Reshaping an antibody Fv against SpoIIID

The starting design is an antibody Fv that sits across a mostly helical patch near the N-terminus of SpoIIID, a bacterial regulator of transcription during sporulation. All structures and effects here come from computational prediction, with nothing measured in a lab.

Target: MQDYIEQRVVEIGKYILATRATVRQVARFFGVSKSTVHKDVTDRLPRINQKMAKEVKKVLEHNKAERHLRGGEATRQKFLRLRQKST

Starting design: VH: QVQLQQSGGGSVKPGGSLKLSCSASGFNVAATSMSWVRQTPEKRLEWVASMYASGDAKYPDTVKGRFTISRDTVKNIVYLQMSSLRSEDTAMYYCVRRSVLSSYWGQGTTVTVSS VL: DVLLTQTPLSLPVSLGEQASISCRSSQSLLDDDYLFFFEWYLQKPGQSPKLLIYKASSRASGVPDRFSGSGSGTDFTLKISRVEAEDLGIYYCFQHFQTPLTFGGGTKLEIK

Predicted structure:
Amino acid sequence: MQDYIEQRVVEIGKYILATRATVRQVARFFGVSKSTVHKDVTDRLPRINQKMAKEVKKVLEHNKAERHLRGGEATRQKFLRLRQKST
Amino acid sequence: QVQLQQSGGGSVKPGGSLKLSCSASGFNVAATSMSWVRQTPEKRLEWVASMYASGDAKYPDTVKGRFTISRDTVKNIVYLQMSSLRSEDTAMYYCVRRSVLSSYWGQGTTVTVSS
Amino acid sequence: DVLLTQTPLSLPVSLGEQASISCRSSQSLLDDDYLFFFEWYLQKPGQSPKLLIYKASSRASGVPDRFSGSGSGTDFTLKISRVEAEDLGIYYCFQHFQTPLTFGGGTKLEIK
Repeated sequence: MQDYIEQRVVEIGKYILATRATVRQVARFFGVSKSTVHKDVTDRLPRINQKMAKEVKKVLEHNKAERHLRGGEATRQKFLRLRQKST
Repeated sequence: QVQLQQSGGGSVKPGGSLKLSCSASGFNVAATSMSWVRQTPEKRLEWVASMYASGDAKYPDTVKGRFTISRDTVKNIVYLQMSSLRSEDTAMYYCVRRSVLSSYWGQGTTVTVSS
Repeated sequence: DVLLTQTPLSLPVSLGEQASISCRSSQSLLDDDYLFFFEWYLQKPGQSPKLLIYKASSRASGVPDRFSGSGSGTDFTLKISRVEAEDLGIYYCFQHFQTPLTFGGGTKLEIK
């Protein structure tokens, strides 16, 4: 594994833990593809720092669950605003 | 410790060229996004180039085609090649590494473009 | 392009006074209800700019808790609860939501 790739993987891991960023947001911040971010944190990070990889996985799983809830909540809030406006 | 040491500035006439250097220590320039930001005499900050970890580069229209960001990953240096310089390019040029919890800026390099 | 408009351009204060700086974006900077791509920078006299606030409201490492940021997608505020001499300089808002990356025009915080 090239040295800069290892450093990028650790930086991505730290960023996710500090910010709770999604894979998409990380990709935008680092200027890499979503598939690169996913590979970095699921395949590469465990080989560098297994403890960090486990904590990052928890954040990503939580974000996936929250995205489902936020999608439903955003739709509900939009619907409620439209009803209030019509009164 | 992350450090960015800049060099290569100076005075040049309009239409001239300069190449700025930014030597990095404490990290690899290919592991993160690197940017050039300039500060005009009026103290406005303007983004002029980014190079992402992927190696892709982006520029605002004001410098596109005239400025080129590049890097040497062996020497750990980021460059800004400036061509067709104009008086409005007169500024302090900063090399920037954007980070998770902080942003690291070089000391600045002055570029003066005047007849 | 995203235009960031800062007010005021100059903010004279007494030490210990509260300060408030505004930044308005020409378009919303919300990304899935997050403001990841909005930041505040401070440039002290004779120094390079330094990151103060990221994600609109999170303090960067080493930034005192008298600094606070807030935002609503287009309207952003930086507050200093009690200004100290070390807080003097020029404050810039910044967006990296989309290219071109843009800064606000700056707000100079200075002693009355």

Binder residues carry H: or L: for the heavy or light chain and are numbered sequentially along each; unprefixed residues belong to the target. The heavy chain covers Tyr4, Gln7, Arg8 and Tyr15, pairs H:Arg97 with Glu11, and reaches the turn around Phe30 and Gly31. The light chain sets aspartates against Arg24 and Arg28, and aromatic rings against Thr19, Ala21, Gln25, Arg28 and Phe29. Each new design is made from, and compared with, the best so far, called the working design.

Valine in place of H:Ala31, with lysine in place of H:Ser102, is predicted to be neutral and is not kept. The valine adds Tyr4 and Glu11 to alanine's contacts with Gln7 and Arg8, while the lysine finds no steady partner. However, the binder shifts, losing the H:Asn28 hydrogen bond to Gln7 and the H:Ala30 contact with Tyr4, which may cancel the gain.

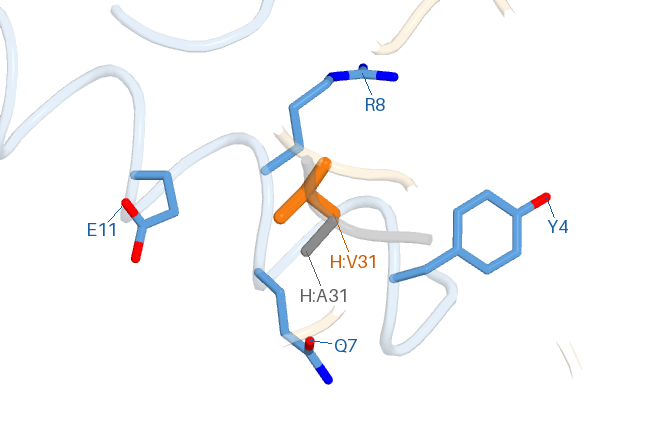
Valine in place of H:Ala31 beside Tyr4, Gln7, Arg8 and Glu11, with the old side chain gray, the new one orange and target residues blue. Only one of the repeated predictions is pictured each time, with dashes for its possible hydrogen bonds; the text goes by what most predictions agree on, which may be fewer bonds.

With threonine in place of H:Arg98 and valine in place of L:Tyr54, the design is predicted to bind worse. The arginine only grazes Phe29, and the framework tyrosine Ala18 and Thr19. The variant cannot be placed reliably, and those faint contacts do not explain why.

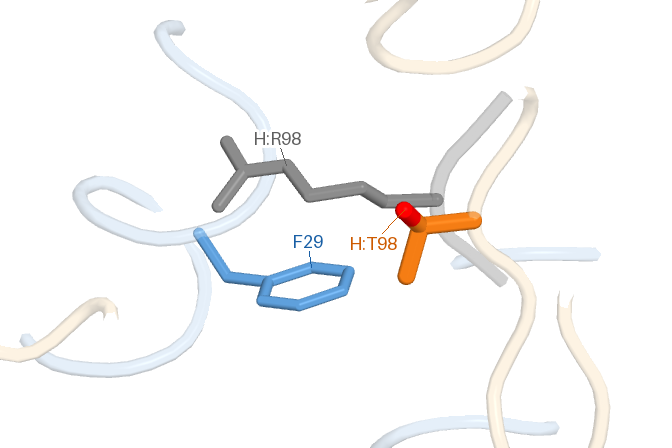
Threonine in place of H:Arg98, near Phe29.

Arginine in place of H:Ser54 plus isoleucine in place of L:Tyr54 is predicted to be strongly deleterious. The serine hydrogen-bonds to the Gly31 backbone, a short-range job that arginine may be too long for. No dependable pose emerges, and either substitution could be responsible.

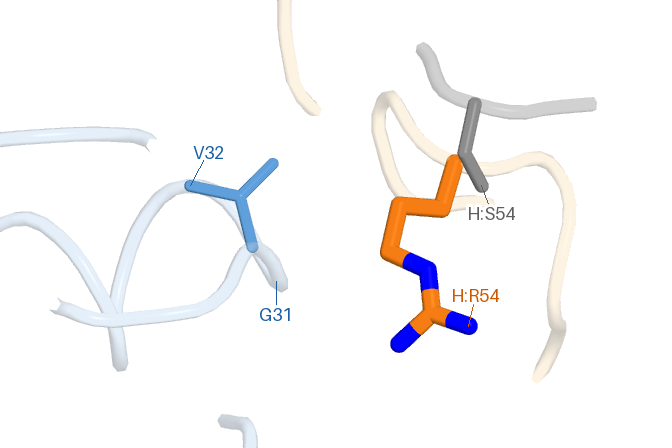
Arginine in place of H:Ser54, beside Gly31 and Val32.

A design with valine in place of H:Ala30 and glutamine in place of H:Tyr52 is predicted to bind far worse. The alanine rests on Tyr4 and the tyrosine on Phe30 and Gly31, so separate heavy-chain footholds change together. Crowding near Tyr4 is plausible, though the new arrangement is uncertain.

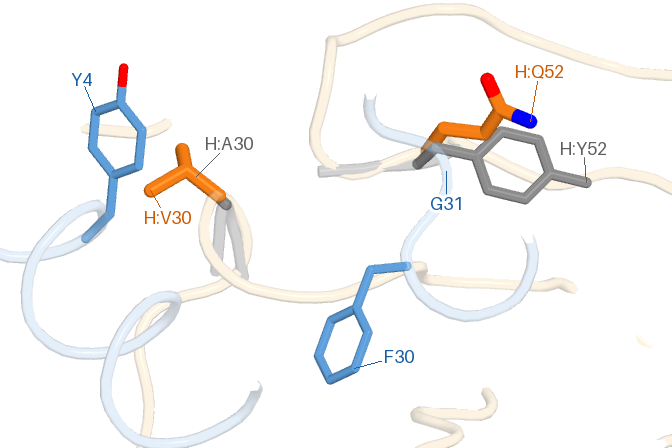
Glutamine in place of H:Tyr52 and valine in place of H:Ala30, overlaid on the earlier pose with Tyr4, Phe30 and Gly31.

With threonine in place of H:Ser33 and arginine in place of L:Phe97, the design is predicted to bind far worse, so the working design is still the starting one. The serine hydrogen-bonds to the Phe29 backbone, and the backbone of L:Phe97 to Arg28. The variant has no reliable pose, but repulsion between the new arginine and Arg28 is one plausible cause.

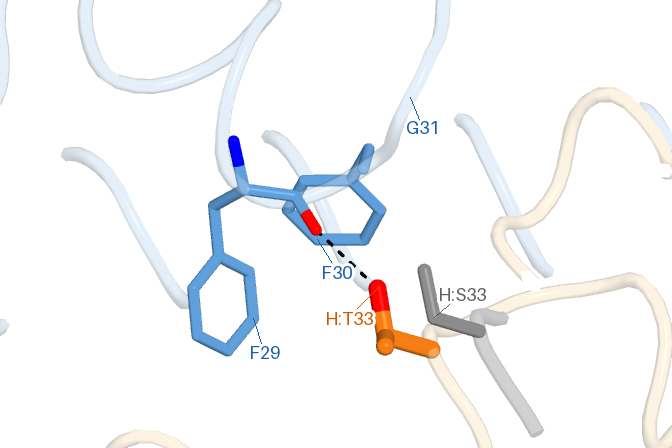
Threonine in place of H:Ser33, near Phe29, Phe30 and Gly31.

Glycine in place of H:Ala30 and glutamate in place of H:Tyr52 are together predicted to be beneficial, and this becomes the working design. The glycine only brushes Tyr4, and the glutamate keeps Gly31 but leaves Phe30. H:Ser33 loses its hydrogen bond to Phe29, but H:Ser54 gains a backbone-to-backbone bond with Gly31 and contact with Val32, and framework H:Thr73 meets Tyr4. Less bulk may let the heavy chain settle closer, though neither substitution can be credited alone.

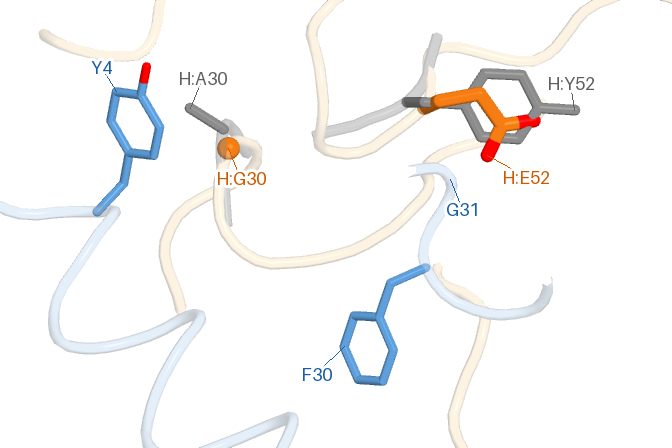
Glutamate in place of H:Tyr52 and glycine in place of H:Ala30, with Tyr4, Phe30 and Gly31.

Histidine in place of H:Arg98, with methionine in place of L:Asp33, is predicted to be strongly deleterious. In the working design the arginine hydrogen-bonds to the Phe29 backbone, while the aspartate hardly reaches Lys85. Histidine may be too short to keep that bond, but the variant's placement is too uncertain to tell.

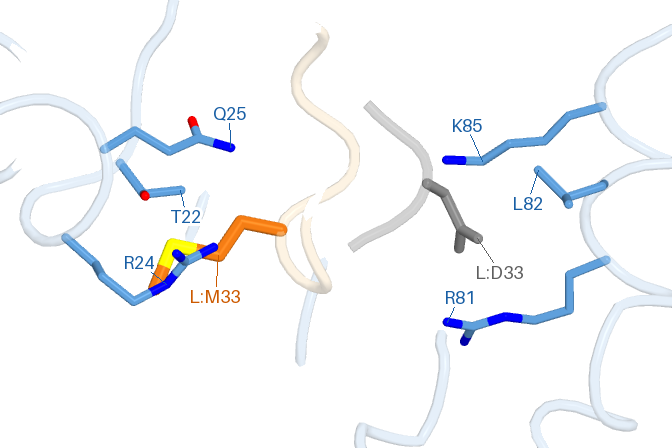
Methionine in place of L:Asp33, overlaid on the earlier pose near Thr22, Arg24, Gln25 and Lys85.

With valine in place of H:Ser33 and methionine in place of L:Leu35, the design is predicted to bind better, and both are kept. The serine now only skims Phe29 and Phe30, whereas valine packs against Phe30, a sensible nonpolar match. L:Asp33 also gains a salt bridge to Arg70. The methionine makes no lasting contact, though an indirect contribution remains possible.

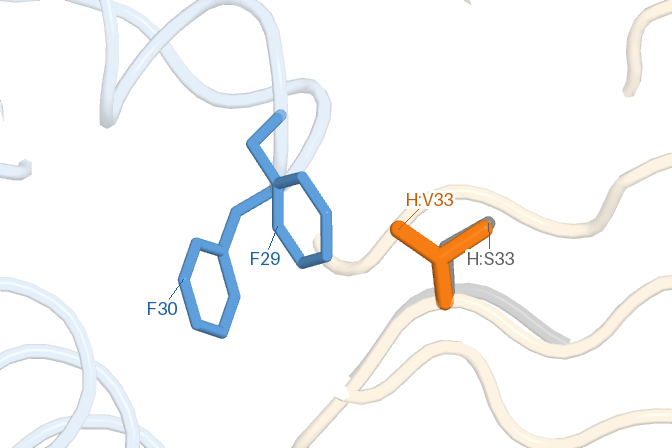
Valine in place of H:Ser33, beside Phe29 and Phe30.

Leucine in place of H:Ala53 plus threonine in place of L:Phe36 is predicted to be neutral, leaving the working design unchanged. The leucine keeps alanine's hold on Phe30 and adds Arg8 and Val32, but threonine gives up the ring's contacts with Tyr15, Thr19, Ala21 and Gln25. Gain and loss may offset each other.

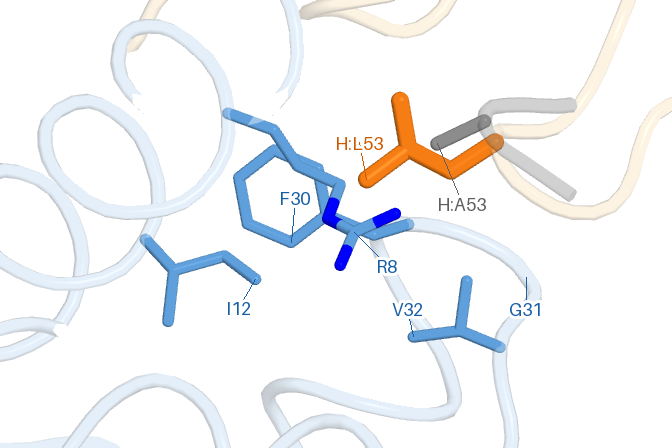
Leucine in place of H:Ala53, among Arg8, Ile12, Phe30, Gly31 and Val32.

Aspartate in place of L:Tyr54 is predicted to be beneficial and joins the working design. The tyrosine lightly touches Ala18 and Thr19, and the aspartate has no steady partner. Elsewhere H:Arg98 settles on Phe29 and the L:Asp31 bond to Gln25 becomes a backbone one, while H:Val100 leaves Thr19 and H:Leu101 leaves Ala18. The benefit seems indirect, and the contacts do not clearly explain it.

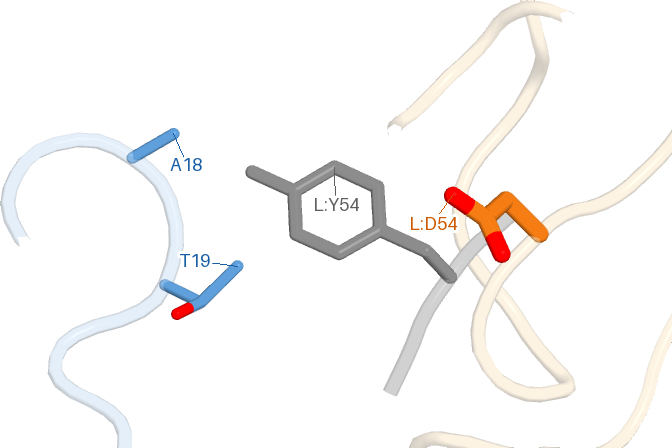
Aspartate in place of L:Tyr54, near Ala18 and Thr19.

Tryptophan in place of H:Gly30 gives a design predicted to bind far worse, with no trustworthy pose. The glycine lies just beside Tyr4, where an indole ring probably has too little room.

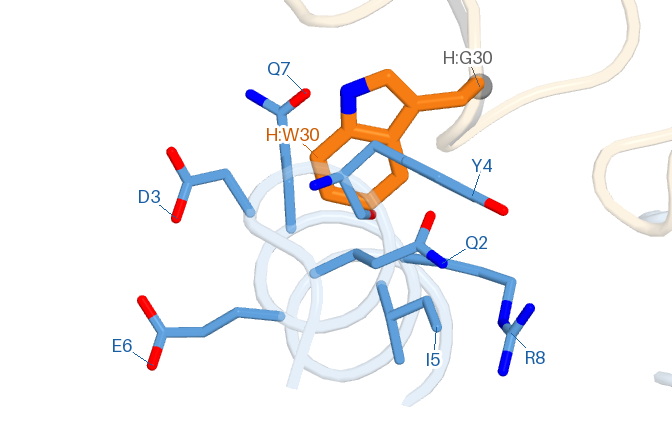
Tryptophan in place of H:Gly30, overlaid on the earlier pose with target residues Gln2 through Arg8.

Aspartate in place of H:Glu52 and glycine in place of L:Phe97 are predicted to be strongly deleterious. The aspartate still meets Gly31, but H:Ser54 loses its backbone-to-backbone bond there and its contact with Val32. The glycine keeps the backbone bond to Arg28 but has no ring to lay against it. Either loss could matter.

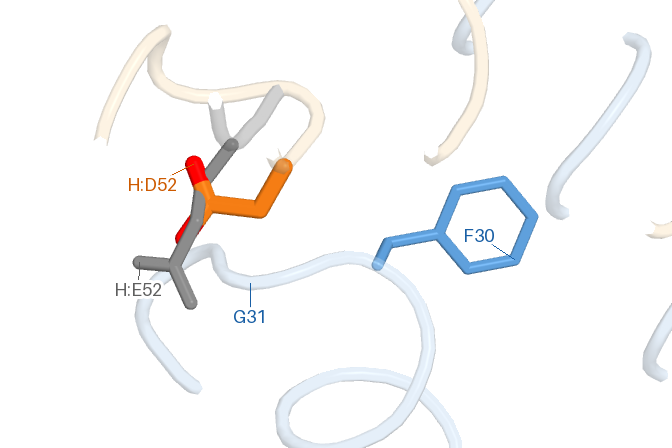
Aspartate in place of H:Glu52, beside Phe30 and Gly31.

With phenylalanine in place of H:Gly30 and aspartate in place of L:Phe97, the design is predicted to bind far worse. Locally both look attractive: the new ring meets Tyr4 and the aspartate forms a salt bridge with Arg28. But the old ring's packing on Arg28 goes, H:Thr73 leaves Tyr4, and L:Asp31 loses its bonds to Arg24 and Gln25, apparently a poor trade.

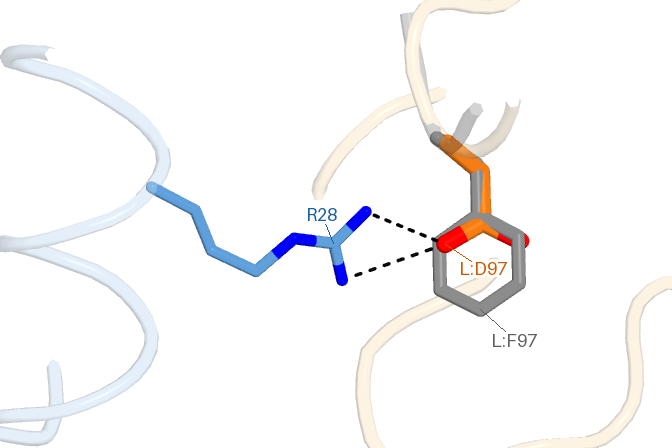
Aspartate in place of L:Phe97 beside Arg28, with the old binder overlaid on the new pose.

Asparagine in place of H:Gly30 plus arginine in place of L:Phe97 is predicted to be strongly deleterious. The asparagine contacts Tyr4, and the arginine retains only the backbone bond to Arg28. The binder moves, taking H:Ser54 off Val32 and H:Thr73 off Tyr4, perhaps through crowding, charge repulsion or both.

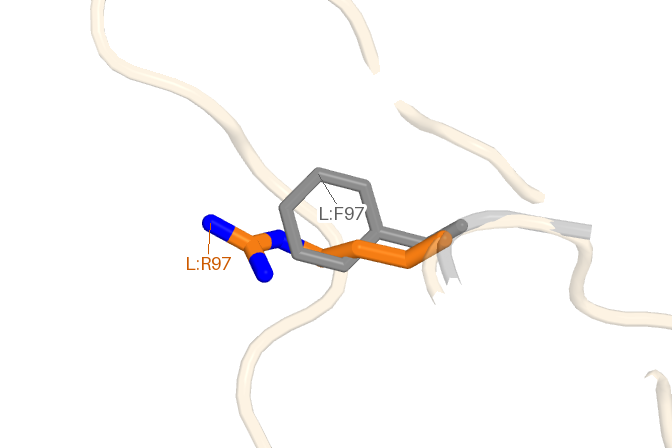
Arginine in place of L:Phe97, with the old binder overlaid on the new pose and no target residue close enough to draw.

Lysine in place of H:Arg97 and tryptophan in place of L:Tyr34 are predicted to be neutral and are not kept. Neither new side chain holds on to the target, and the salt bridge to Glu11 disappears. L:Asp33 picks up Arg24 and Gln25 as its neighbours lose bonds to them, which may compensate.

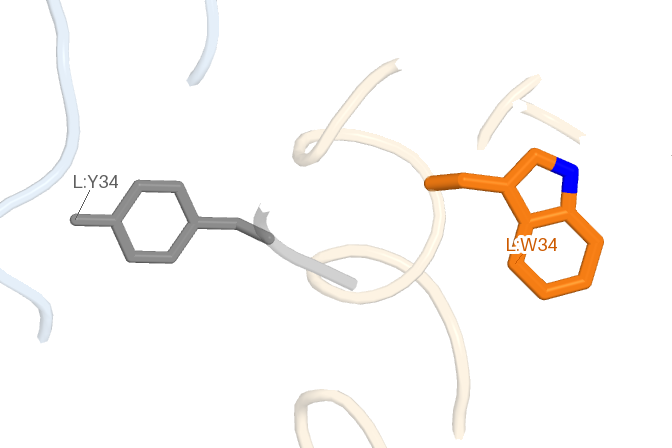
Tryptophan in place of L:Tyr34, with the old binder overlaid on the new pose and no target residue within drawing range.

A design with leucine in place of H:Ala31 is predicted to bind far worse and cannot be positioned with confidence. Alanine fits against Gln7 and Arg8. Since valine is tolerated in the starting background, leucine's extra length may exceed the available space.

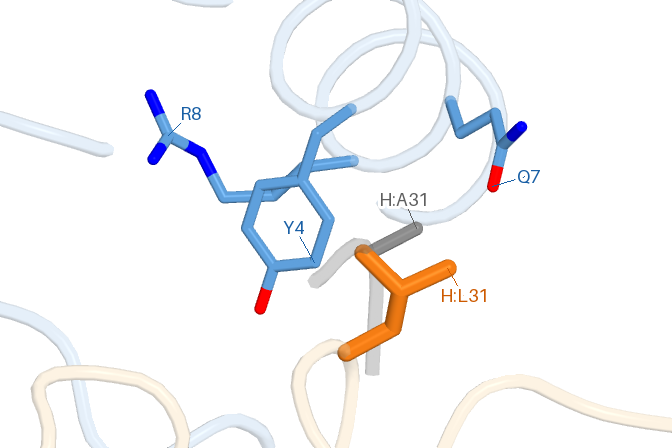
Leucine in place of H:Ala31, near Tyr4, Gln7 and Arg8.

Histidine in place of L:Phe36 is predicted to be neutral, so phenylalanine stays. The smaller, more polar ring keeps Gln25 but loses Thr19 and Ala21, suggesting that those contacts add little.

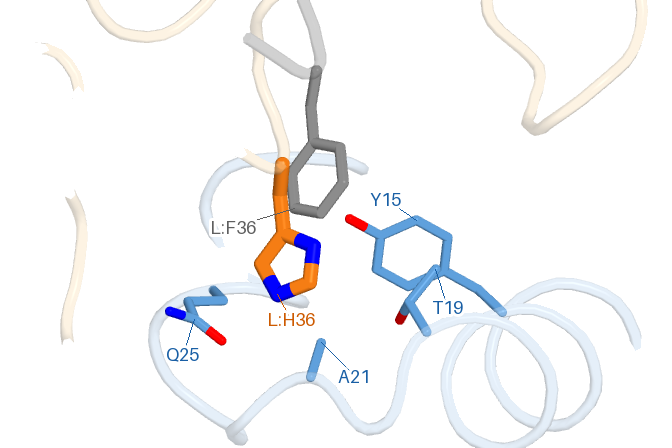
Histidine in place of L:Phe36, with Tyr15, Thr19, Ala21 and Gln25.

The best design carries H:Gly30, H:Val33, H:Glu52, L:Met35 and L:Asp54. It is predicted to bind far better than the start, with a confidently modelled interface.

Final design: VH: QVQLQQSGGGSVKPGGSLKLSCSASGFNVGATVMSWVRQTPEKRLEWVASMEASGDAKYPDTVKGRFTISRDTVKNIVYLQMSSLRSEDTAMYYCVRRSVLSSYWGQGTTVTVSS VL: DVLLTQTPLSLPVSLGEQASISCRSSQSLLDDDYMFFFEWYLQKPGQSPKLLIDKASSRASGVPDRFSGSGSGTDFTLKISRVEAEDLGIYYCFQHFQTPLTFGGGTKLEIK

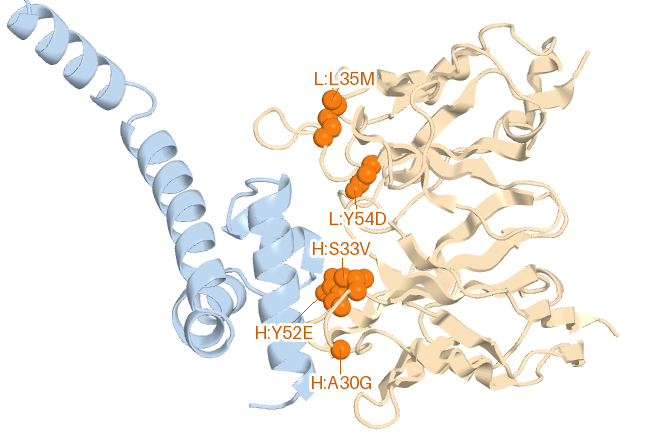
The final complex, with the target pale blue, the binder pale orange and side chains that differ from the start as orange spheres.

The predictions favor small residues, H:Gly30 and H:Ala31, against the helix bearing Tyr4, Gln7 and Arg8. At the turn from Phe30 to Val32, they favor nonpolar H:Val33, glutamate at H:52, and backbone hydrogen bonds from H:Ala53 and H:Ser54. H:Arg98 on Phe29, light-chain aspartates at Arg24 and the L:Phe97 ring on Arg28 look worth keeping, although the evidence comes from contacts and paired substitutions. Aspartate is preferred to tyrosine at L:54, while L:Phe36 and the Glu11 salt bridge appear more negotiable. The predictions argue against bulk at H:30, leucine at H:31 and, less certainly, arginine at H:54 or removing the ring at L:97.